Side-chain replacements in a nanobody against an ArsR family regulator

The target, a bacterial ArsR family transcriptional regulator: MDYENAAELLKIMGHPTRLRILMHLKNENKCVKNIWESLSLPQANVSQHLILMKNKGILNSERKGSQICYFLNNKSVMNILKYLEGGSDGLNP

The starting nanobody (VHH): QVQLVESGGGLVQAGGSLRLSCAASGFAVSKEAMYWYRQAPGKEREWVAAIDGRDGFTEYADSVKGRFTISRDNAKNTVYLQMNSLKPEDTAVYYCYVELDEDYWGQGTQVTVSA

Backbone model:
Amino acid sequence: MDYENAAELLKIMGHPTRLRILMHLKNENKCVKNIWESLSLPQANVSQHLILMKNKGILNSERKGSQICYFLNNKSVMNILKYLEGGSDGLNP
Amino acid sequence: QVQLVESGGGLVQAGGSLRLSCAASGFAVSKEAMYWYRQAPGKEREWVAAIDGRDGFTEYADSVKGRFTISRDNAKNTVYLQMNSLKPEDTAVYYCYVELDEDYWGQGTQVTVSA
């Protein structure tokens, strides 16, 4: 295991707002406006986290017209989210 | 040691332009997400723009989109904010910001836009 990369990944994911964004993106791409509207969060909160997660390799982005849309295609992140969501001890919704 | 030093602020009339600079040291702007924030008197600090240093991707707050442009010069390790079509509501102290192991803020540069 590359402990430095793994620790960085977990550190970035270890923010409640970033986890909420990632859960929104787990199954489908979403554009910035849809993300901050769906989360009922200010644009500034959401954009700050999206750009950081893109910079760290967790998210990719693409420009669609006047909008910027993000998608999650990192398999490690997807597996961690699935574990946290899907019925391991102590963390099921 | 991480430092961010803003410059280029000043007094300008509405409709005018200014270019802010943020000189960074202790890390490479080419590797990080870099941000501009601003704080008007009596208001909370608000995000203005960001650039992903790795590929140059940019994003803007709706209130400045089309008027402001964030950019960088990797050789000078510096981030810029070109502000055009300035309005009185753009009056604020502008801050450069980066999130590394901690949050790092510059000291700020004052921009004042007169009517």

The site centred on the target's helical stretch from Gln43 to Lys56. Nanobody Tyr35, Tyr37 and Trp47 covered the part up to Gln48, while CDR1 and CDR2 converged on target Asn55. CDR2 also covered target Ile51 and reached the strand residues Arg63, Ile68 and Tyr70, and CDR3 lay by target Leu52 and Arg18. Numbering is sequential along each chain rather than by an antibody scheme.

All structures and outcomes here were computed, and none was measured. Each trial modified the best design so far, called the parent sequence.

In trial 1, E32R was predicted to weaken binding greatly. Glu32 in CDR1 had formed a salt bridge with target Lys56, and the variant could not be placed reliably. Turning that attraction into repulsion is the likely cause.

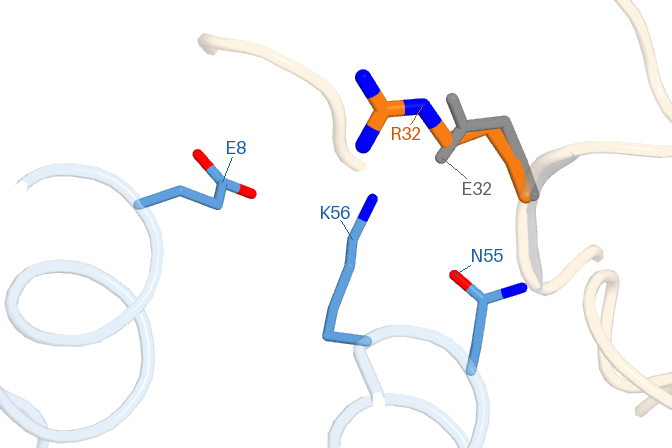
E32R overlaid on the parent's pose near target Glu8, Asn55 and Lys56, with the old side chain gray, the new one orange and target residues blue. Here and below, any dashes link polar atoms that lie close in one sampled model; the discussion ignores those that don't recur across predictions.

Trial 2 combined D52G+T58D in CDR2, and predicted affinity was far lower. Nanobody Asp52 had paired with target Lys54 and hydrogen-bonded to Asn55, whereas glycine only grazed Asn55. Position 58 lost its backbone hydrogen bond to target Arg63. Nanobody Asp55 also let go of Lys54, so the loss of this lysine's acidic partners plausibly contributed.

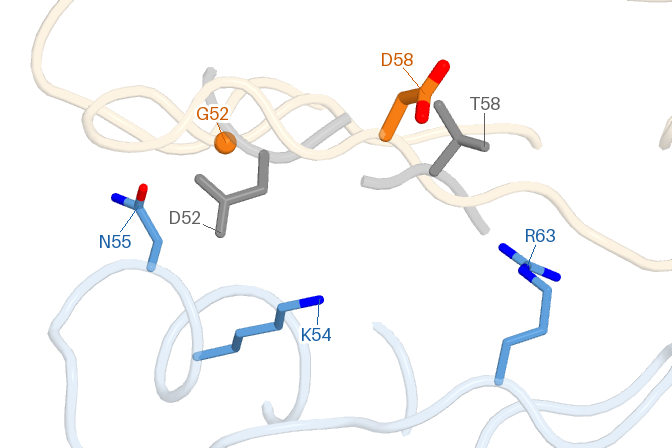
D52G+T58D with target Lys54, Asn55 and Arg63.

E59H, in trial 3, was predicted to be severely damaging. Glu59 in CDR2 had rested against target Ile51 and Ile68 and hydrogen-bonded to Tyr70. That bond may have mattered in this parent, but without a dependable model of the variant the cause remained uncertain.

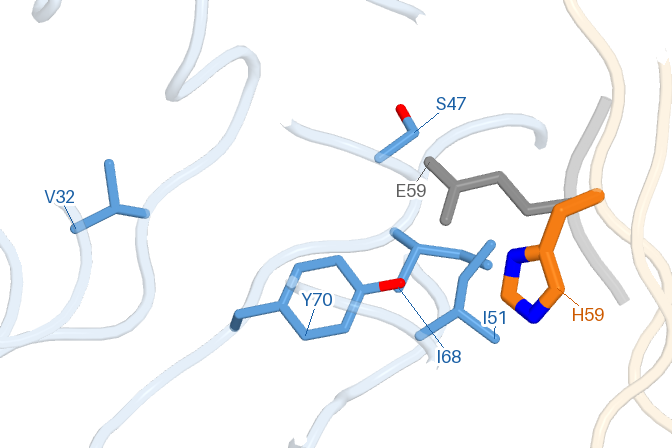
E59H with target Ile51, Ile68 and Tyr70.

With A33H in trial 4, the nanobody was predicted to bind much worse. The methyl group of Ala33 in CDR1 had sat against target Asn55. No convincing complex emerged, perhaps because an imidazole ring needs more room than this spot offered.

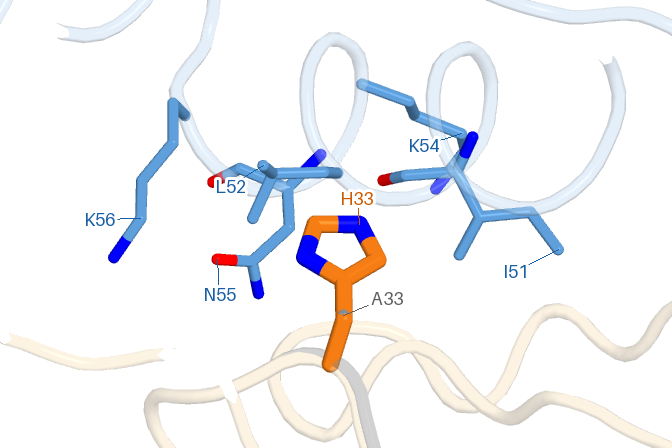
A33H overlaid on the parent's pose, near target Leu52, Asn55 and Lys56.

Trial 5, E32K+Y97S, was predicted to weaken binding. Nanobody Lys32 put a positive charge beside target Lys56 where the salt bridge had been, again suggesting repulsion, and its neighbour Lys31 lost a backbone hydrogen bond to target Asn55. In CDR3, Tyr97 had only brushed target Gln48 and serine made no lasting contact, though its share of the effect was not isolated.

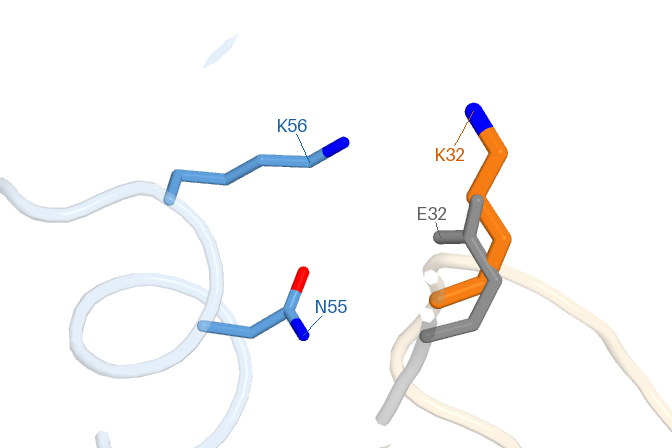
E32K with target Asn55 and Lys56.

Predicted affinity was much lower for D55G+E59V in trial 6. These CDR2 replacements removed both the carboxylate that Asp55 offered target Lys54 and the one that Glu59 offered target Tyr70. The binding arrangement became uncertain, and either loss could have been responsible.

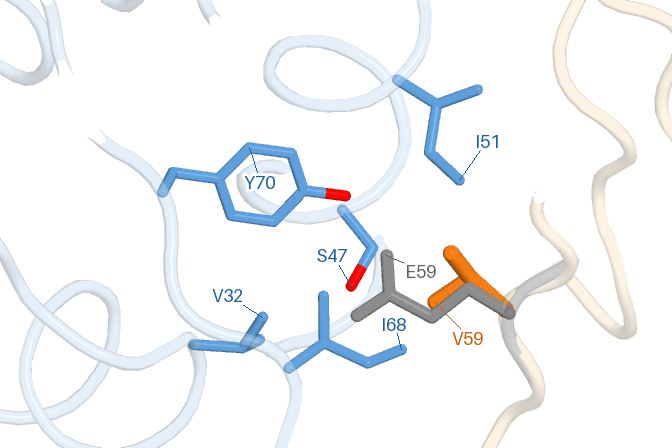
E59V overlaid on the parent's pose, near target Ile51, Ile68 and Tyr70.

In trial 7, Y35H+D52N was predicted to be highly damaging. Tyr35 in CDR1 had leaned on target Gln48 and hydrogen-bonded to its backbone. Histidine is smaller and more polar, while asparagine keeps the shape of Asp52 without the charge that attracted target Lys54. There was no reliable complex to show which mattered more.

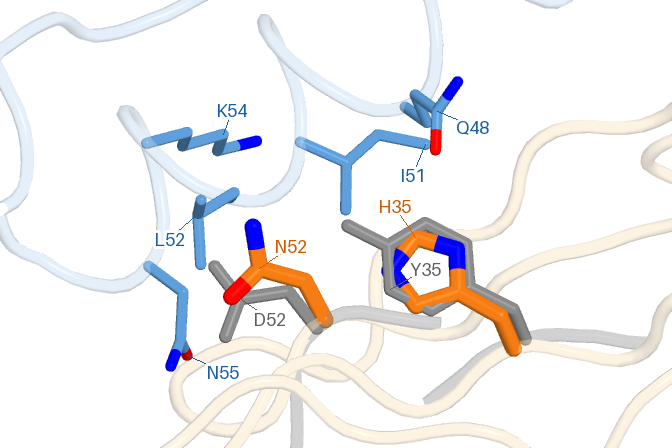
Y35H+D52N with target Gln48, Lys54 and Asn55.

The F57H+Y97F variant of trial 8 was predicted to bind worse. Phe57 in CDR2 had spread across target Lys54, Ser61 and Ile68. Histidine retained only Ile68 and added a hydrogen bond to target Tyr70, while nanobody Phe97 found no steady partner. Hydrogen bonds to target Arg63 and Ser66 also disappeared, so the new polar contact apparently fell short of covering the losses.

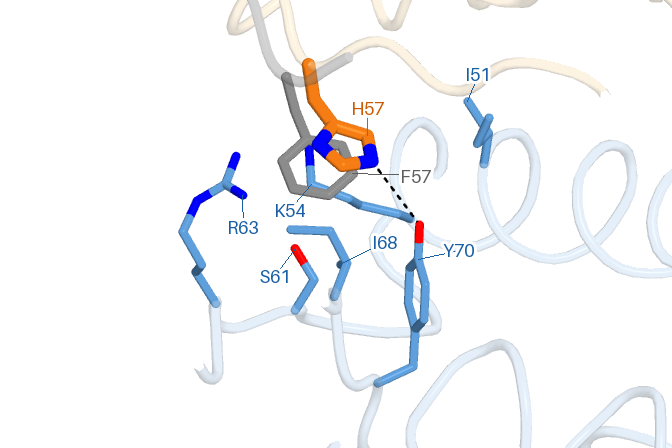
F57H with target Lys54, Ser61, Ile68 and Tyr70.

Trial 9 introduced Y35E+D55T, which was predicted to weaken binding sharply. The pair exchanged the ring lying on target Gln48 for a charged group and removed a salt bridge to target Lys54. The variant had no trustworthy placement, but burying a carboxylate near target Ile51 and Leu52 would probably be costly.

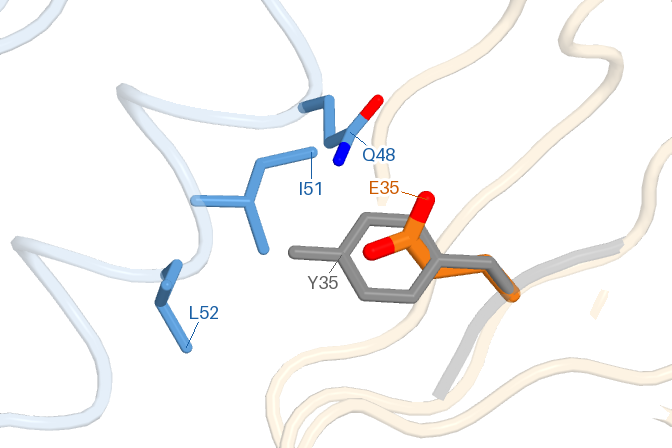
Y35E overlaid on the parent's pose, near target Gln48, Ile51 and Leu52.

For D52N+G53Y in trial 10, predicted affinity was far lower. Position 52 again lost its charge, and Gly53, which had just skimmed target Asn55, acquired a large ring. Crowding or a strained CDR2 turn may have compounded the lost salt bridge, although the model was too uncertain to tell.

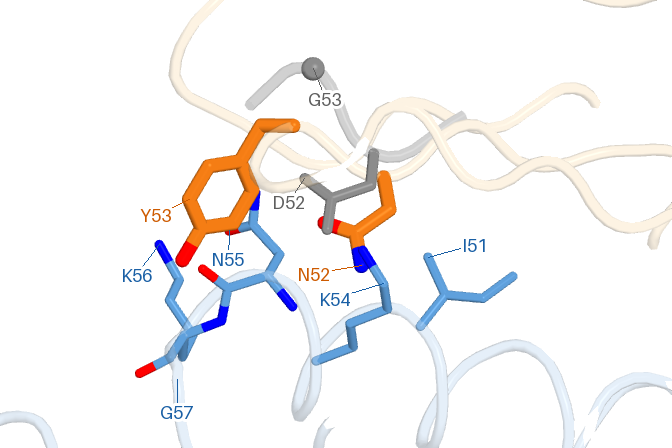
D52N+G53Y overlaid on the parent's pose, near target Lys54, Asn55 and Gly57.

In trial 11, Y35F was predicted to strengthen binding. Removing the hydroxyl cost the hydrogen bond to the backbone of target Gln48, but the ring stayed against that residue and now met Leu52. Nanobody Tyr37 and Trp47 also closed against Gln48, while peripheral bonds to target Arg63 and Ser66 lapsed. This patch seemed to value a snug nonpolar ring above the hydrogen bond. Y35F entered the parent sequence.

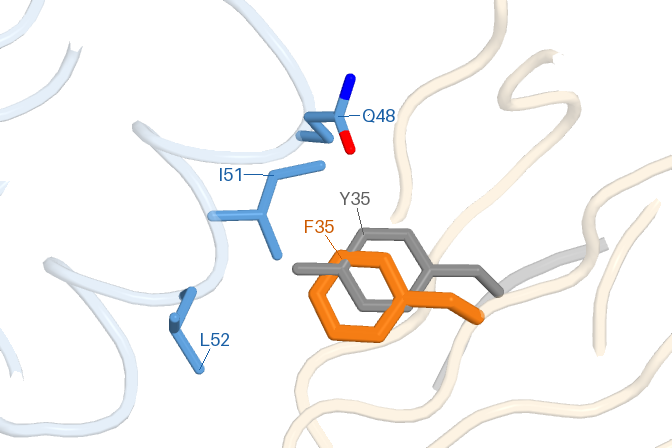
Y35F with target Gln48, Ile51 and Leu52.

D52H+R54T, in trial 12, was predicted to be very damaging. In CDR2, Asp52 had engaged target Lys54 and Asn55, and Arg54 had hydrogen-bonded to the Asn55 backbone. No well-defined complex resulted, plausibly because histidine lacks the negative charge and threonine lacks arginine's reach.

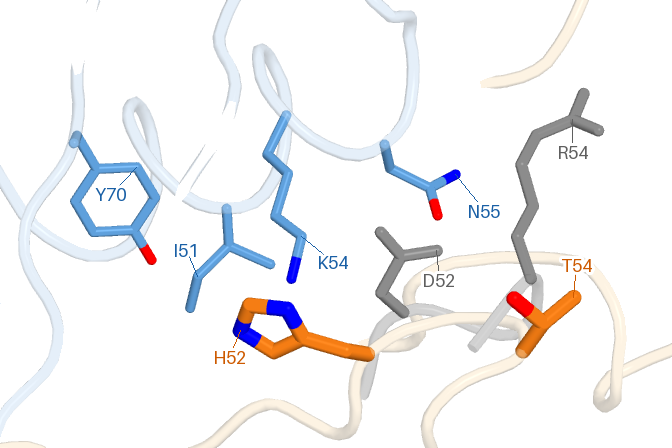
D52H+R54T with target Ile51, Lys54 and Asn55.

Trial 13 paired G53R+D55I, and the nanobody was predicted to bind far worse. CDR2 lost an acidic partner for target Lys54 and gained a bulky positive side chain nearby. Both changes would be expected to suit a lysine poorly, though the variant could not be positioned with confidence.

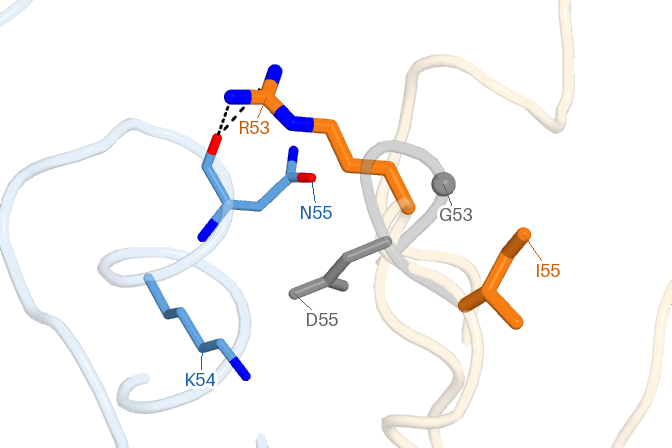
G53R+D55I with target Lys54 and Asn55.

Predicted affinity was higher with E99S+D101R in trial 14. In CDR3, Ser99 gave up glutamate's salt bridge to target Arg18 but stayed against Leu52, hydrogen-bonded to Lys11 and made a backbone hydrogen bond to Lys56. Nanobody Asp101 had scarcely reached target Lys11, whereas Arg101 formed a salt bridge with target Glu4. Nanobody Asp103 now paired with Lys11 too. The loop appeared better matched to the target's N-terminal region, although neither replacement could be credited alone. Both were carried forward.

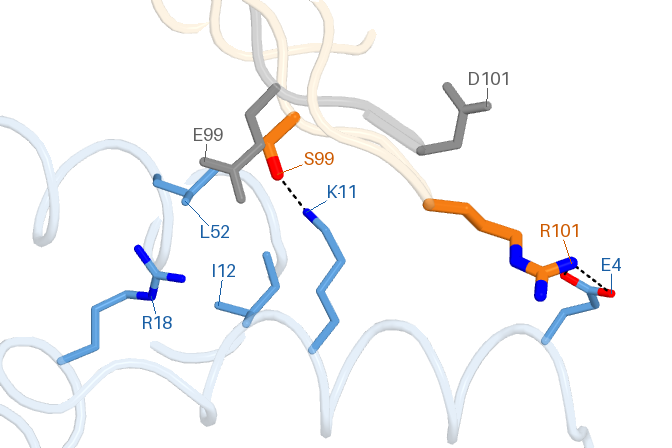
E99S+D101R with target Glu4, Lys11, Arg18 and Leu52.

In trial 15, D55E+S99E was predicted to weaken binding greatly. The local contacts did not explain this well: nanobody Glu55 still paired with target Lys54, and Glu99 formed salt bridges with target Lys11 and Arg18. However, nanobody Ala33 and Asp52 lost hydrogen bonds to target Asn55, and Trp47 left target Ile51. The longer side chains may have shifted the centre of the interface.

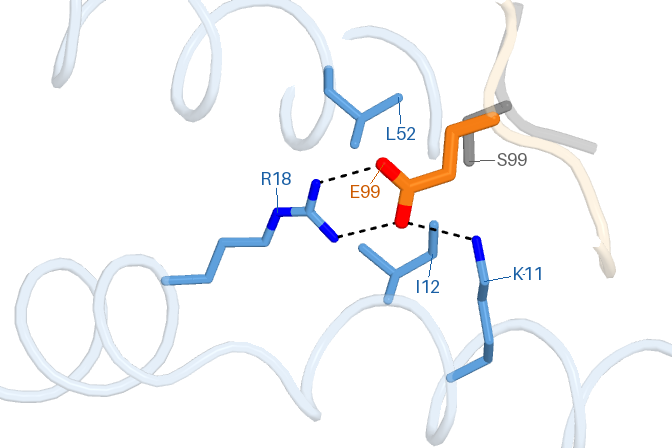
S99E with target Lys11, Ile12, Arg18 and Leu52.

Trial 16, E59H+S99W, was predicted to be advantageous. Trp99 traded serine's hydrogen bonds for broad contact with target Glu8, Lys11, Ile12, Leu52 and Lys56, whose aliphatic portions offer a suitable bed for an indole. His59 rested on target Ile51, as Glu59 had. In this parent Glu59 already lacked its bond to target Tyr70, which may explain why histidine was accommodated here but not in trial 3. The contacts changed most at position 99, but the contributions were not separated. Both replacements joined the parent sequence.

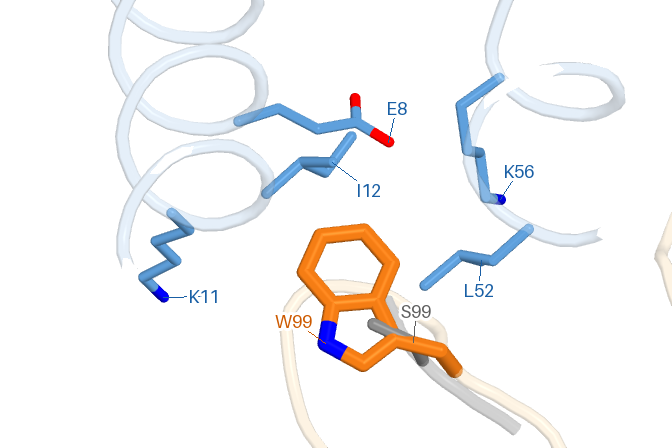
S99W with target Glu8, Lys11, Ile12, Leu52 and Lys56.

With F35D+R101N in trial 17, predicted affinity was much lower. Nanobody Phe35 had been nestled against target Gln48, Ile51 and Leu52, while Arg101 lay along target Glu8 and bonded to Lys11 through its backbone. No credible complex was obtained. Aspartate probably suited the hydrophobic patch poorly, and losing the arginine may have added to the cost.

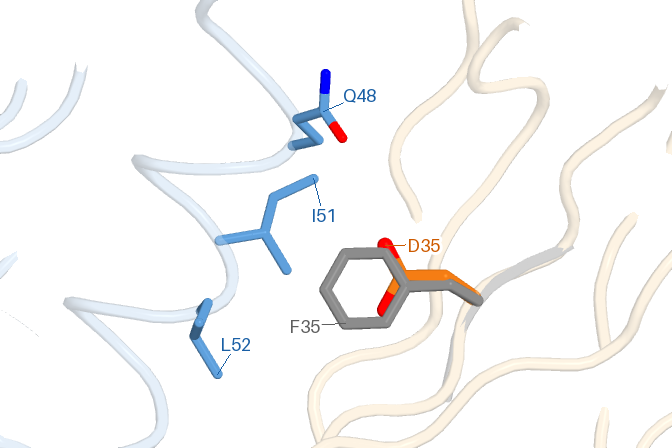
F35D overlaid on the parent's pose, near target Gln48, Ile51 and Leu52.

The F35W variant of trial 18 was predicted to bind much worse. Tryptophan still met target Ile51 and Leu52, but both it and nanobody Trp47 lost their packing against target Gln48. Aromatic character was evidently insufficient, and the larger ring probably disturbed the fit.

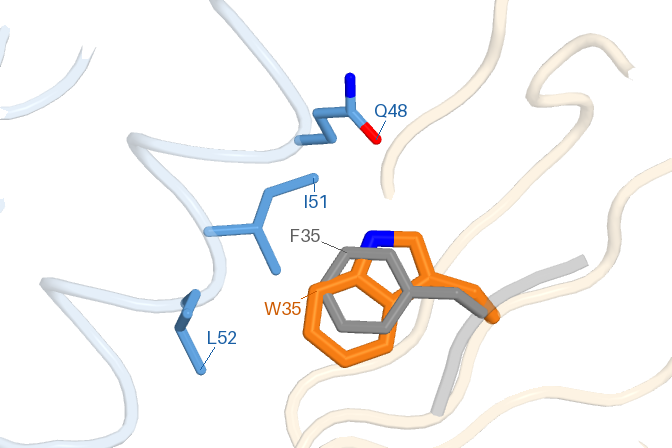
F35W with target Gln48, Ile51 and Leu52.

The best design came from trial 16, carried Y35F+E59H+E99W+D101R relative to the start, and was predicted to bind far better than the starting nanobody, with a confidently modelled interface.

Its sequence: QVQLVESGGGLVQAGGSLRLSCAASGFAVSKEAMFWYRQAPGKEREWVAAIDGRDGFTHYADSVKGRFTISRDNAKNTVYLQMNSLKPEDTAVYYCYVWLREDYWGQGTQVTVSA

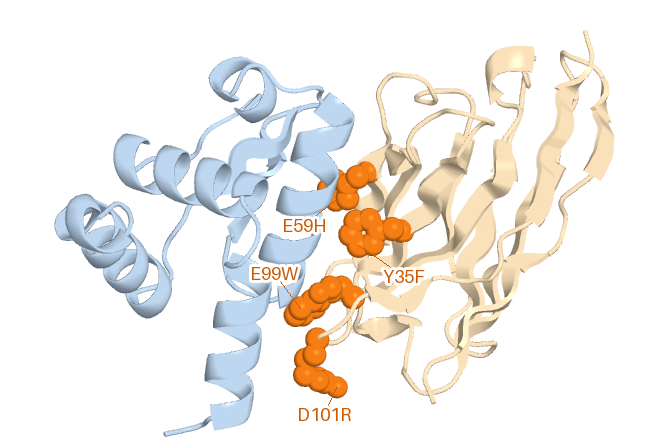
The final complex, with the target pale blue, the nanobody pale orange and side chains that differ from the start as orange spheres.

For this target, the predictions favor a nonpolar centre flanked by well-placed acids. Target Gln48, Ile51 and Leu52 were best served by phenylalanine at nanobody position 35, supported by Tyr37, Trp47 and Ala50. Target Lys54 was matched by nanobody Asp52 and Asp55, and target Lys56 by Glu32, while small residues at 33 and 53 left room for target Asn55. In CDR3, the favored combination had a large aromatic at 99 spanning target Ile12 and Leu52, and arginine at 101 beside target Glu8, though each arrived with another replacement. Histidine at 59 depended on context.

The predictions argue against a positive charge at 32, bulk at 33, and an acid or an oversized ring at 35. Every variant that altered Asp52 or Asp55 was also predicted to bind far worse, always alongside a second change. New hydrogen bonds or salt bridges did not guarantee higher predicted affinity, so each is best weighed against the contacts lost around it.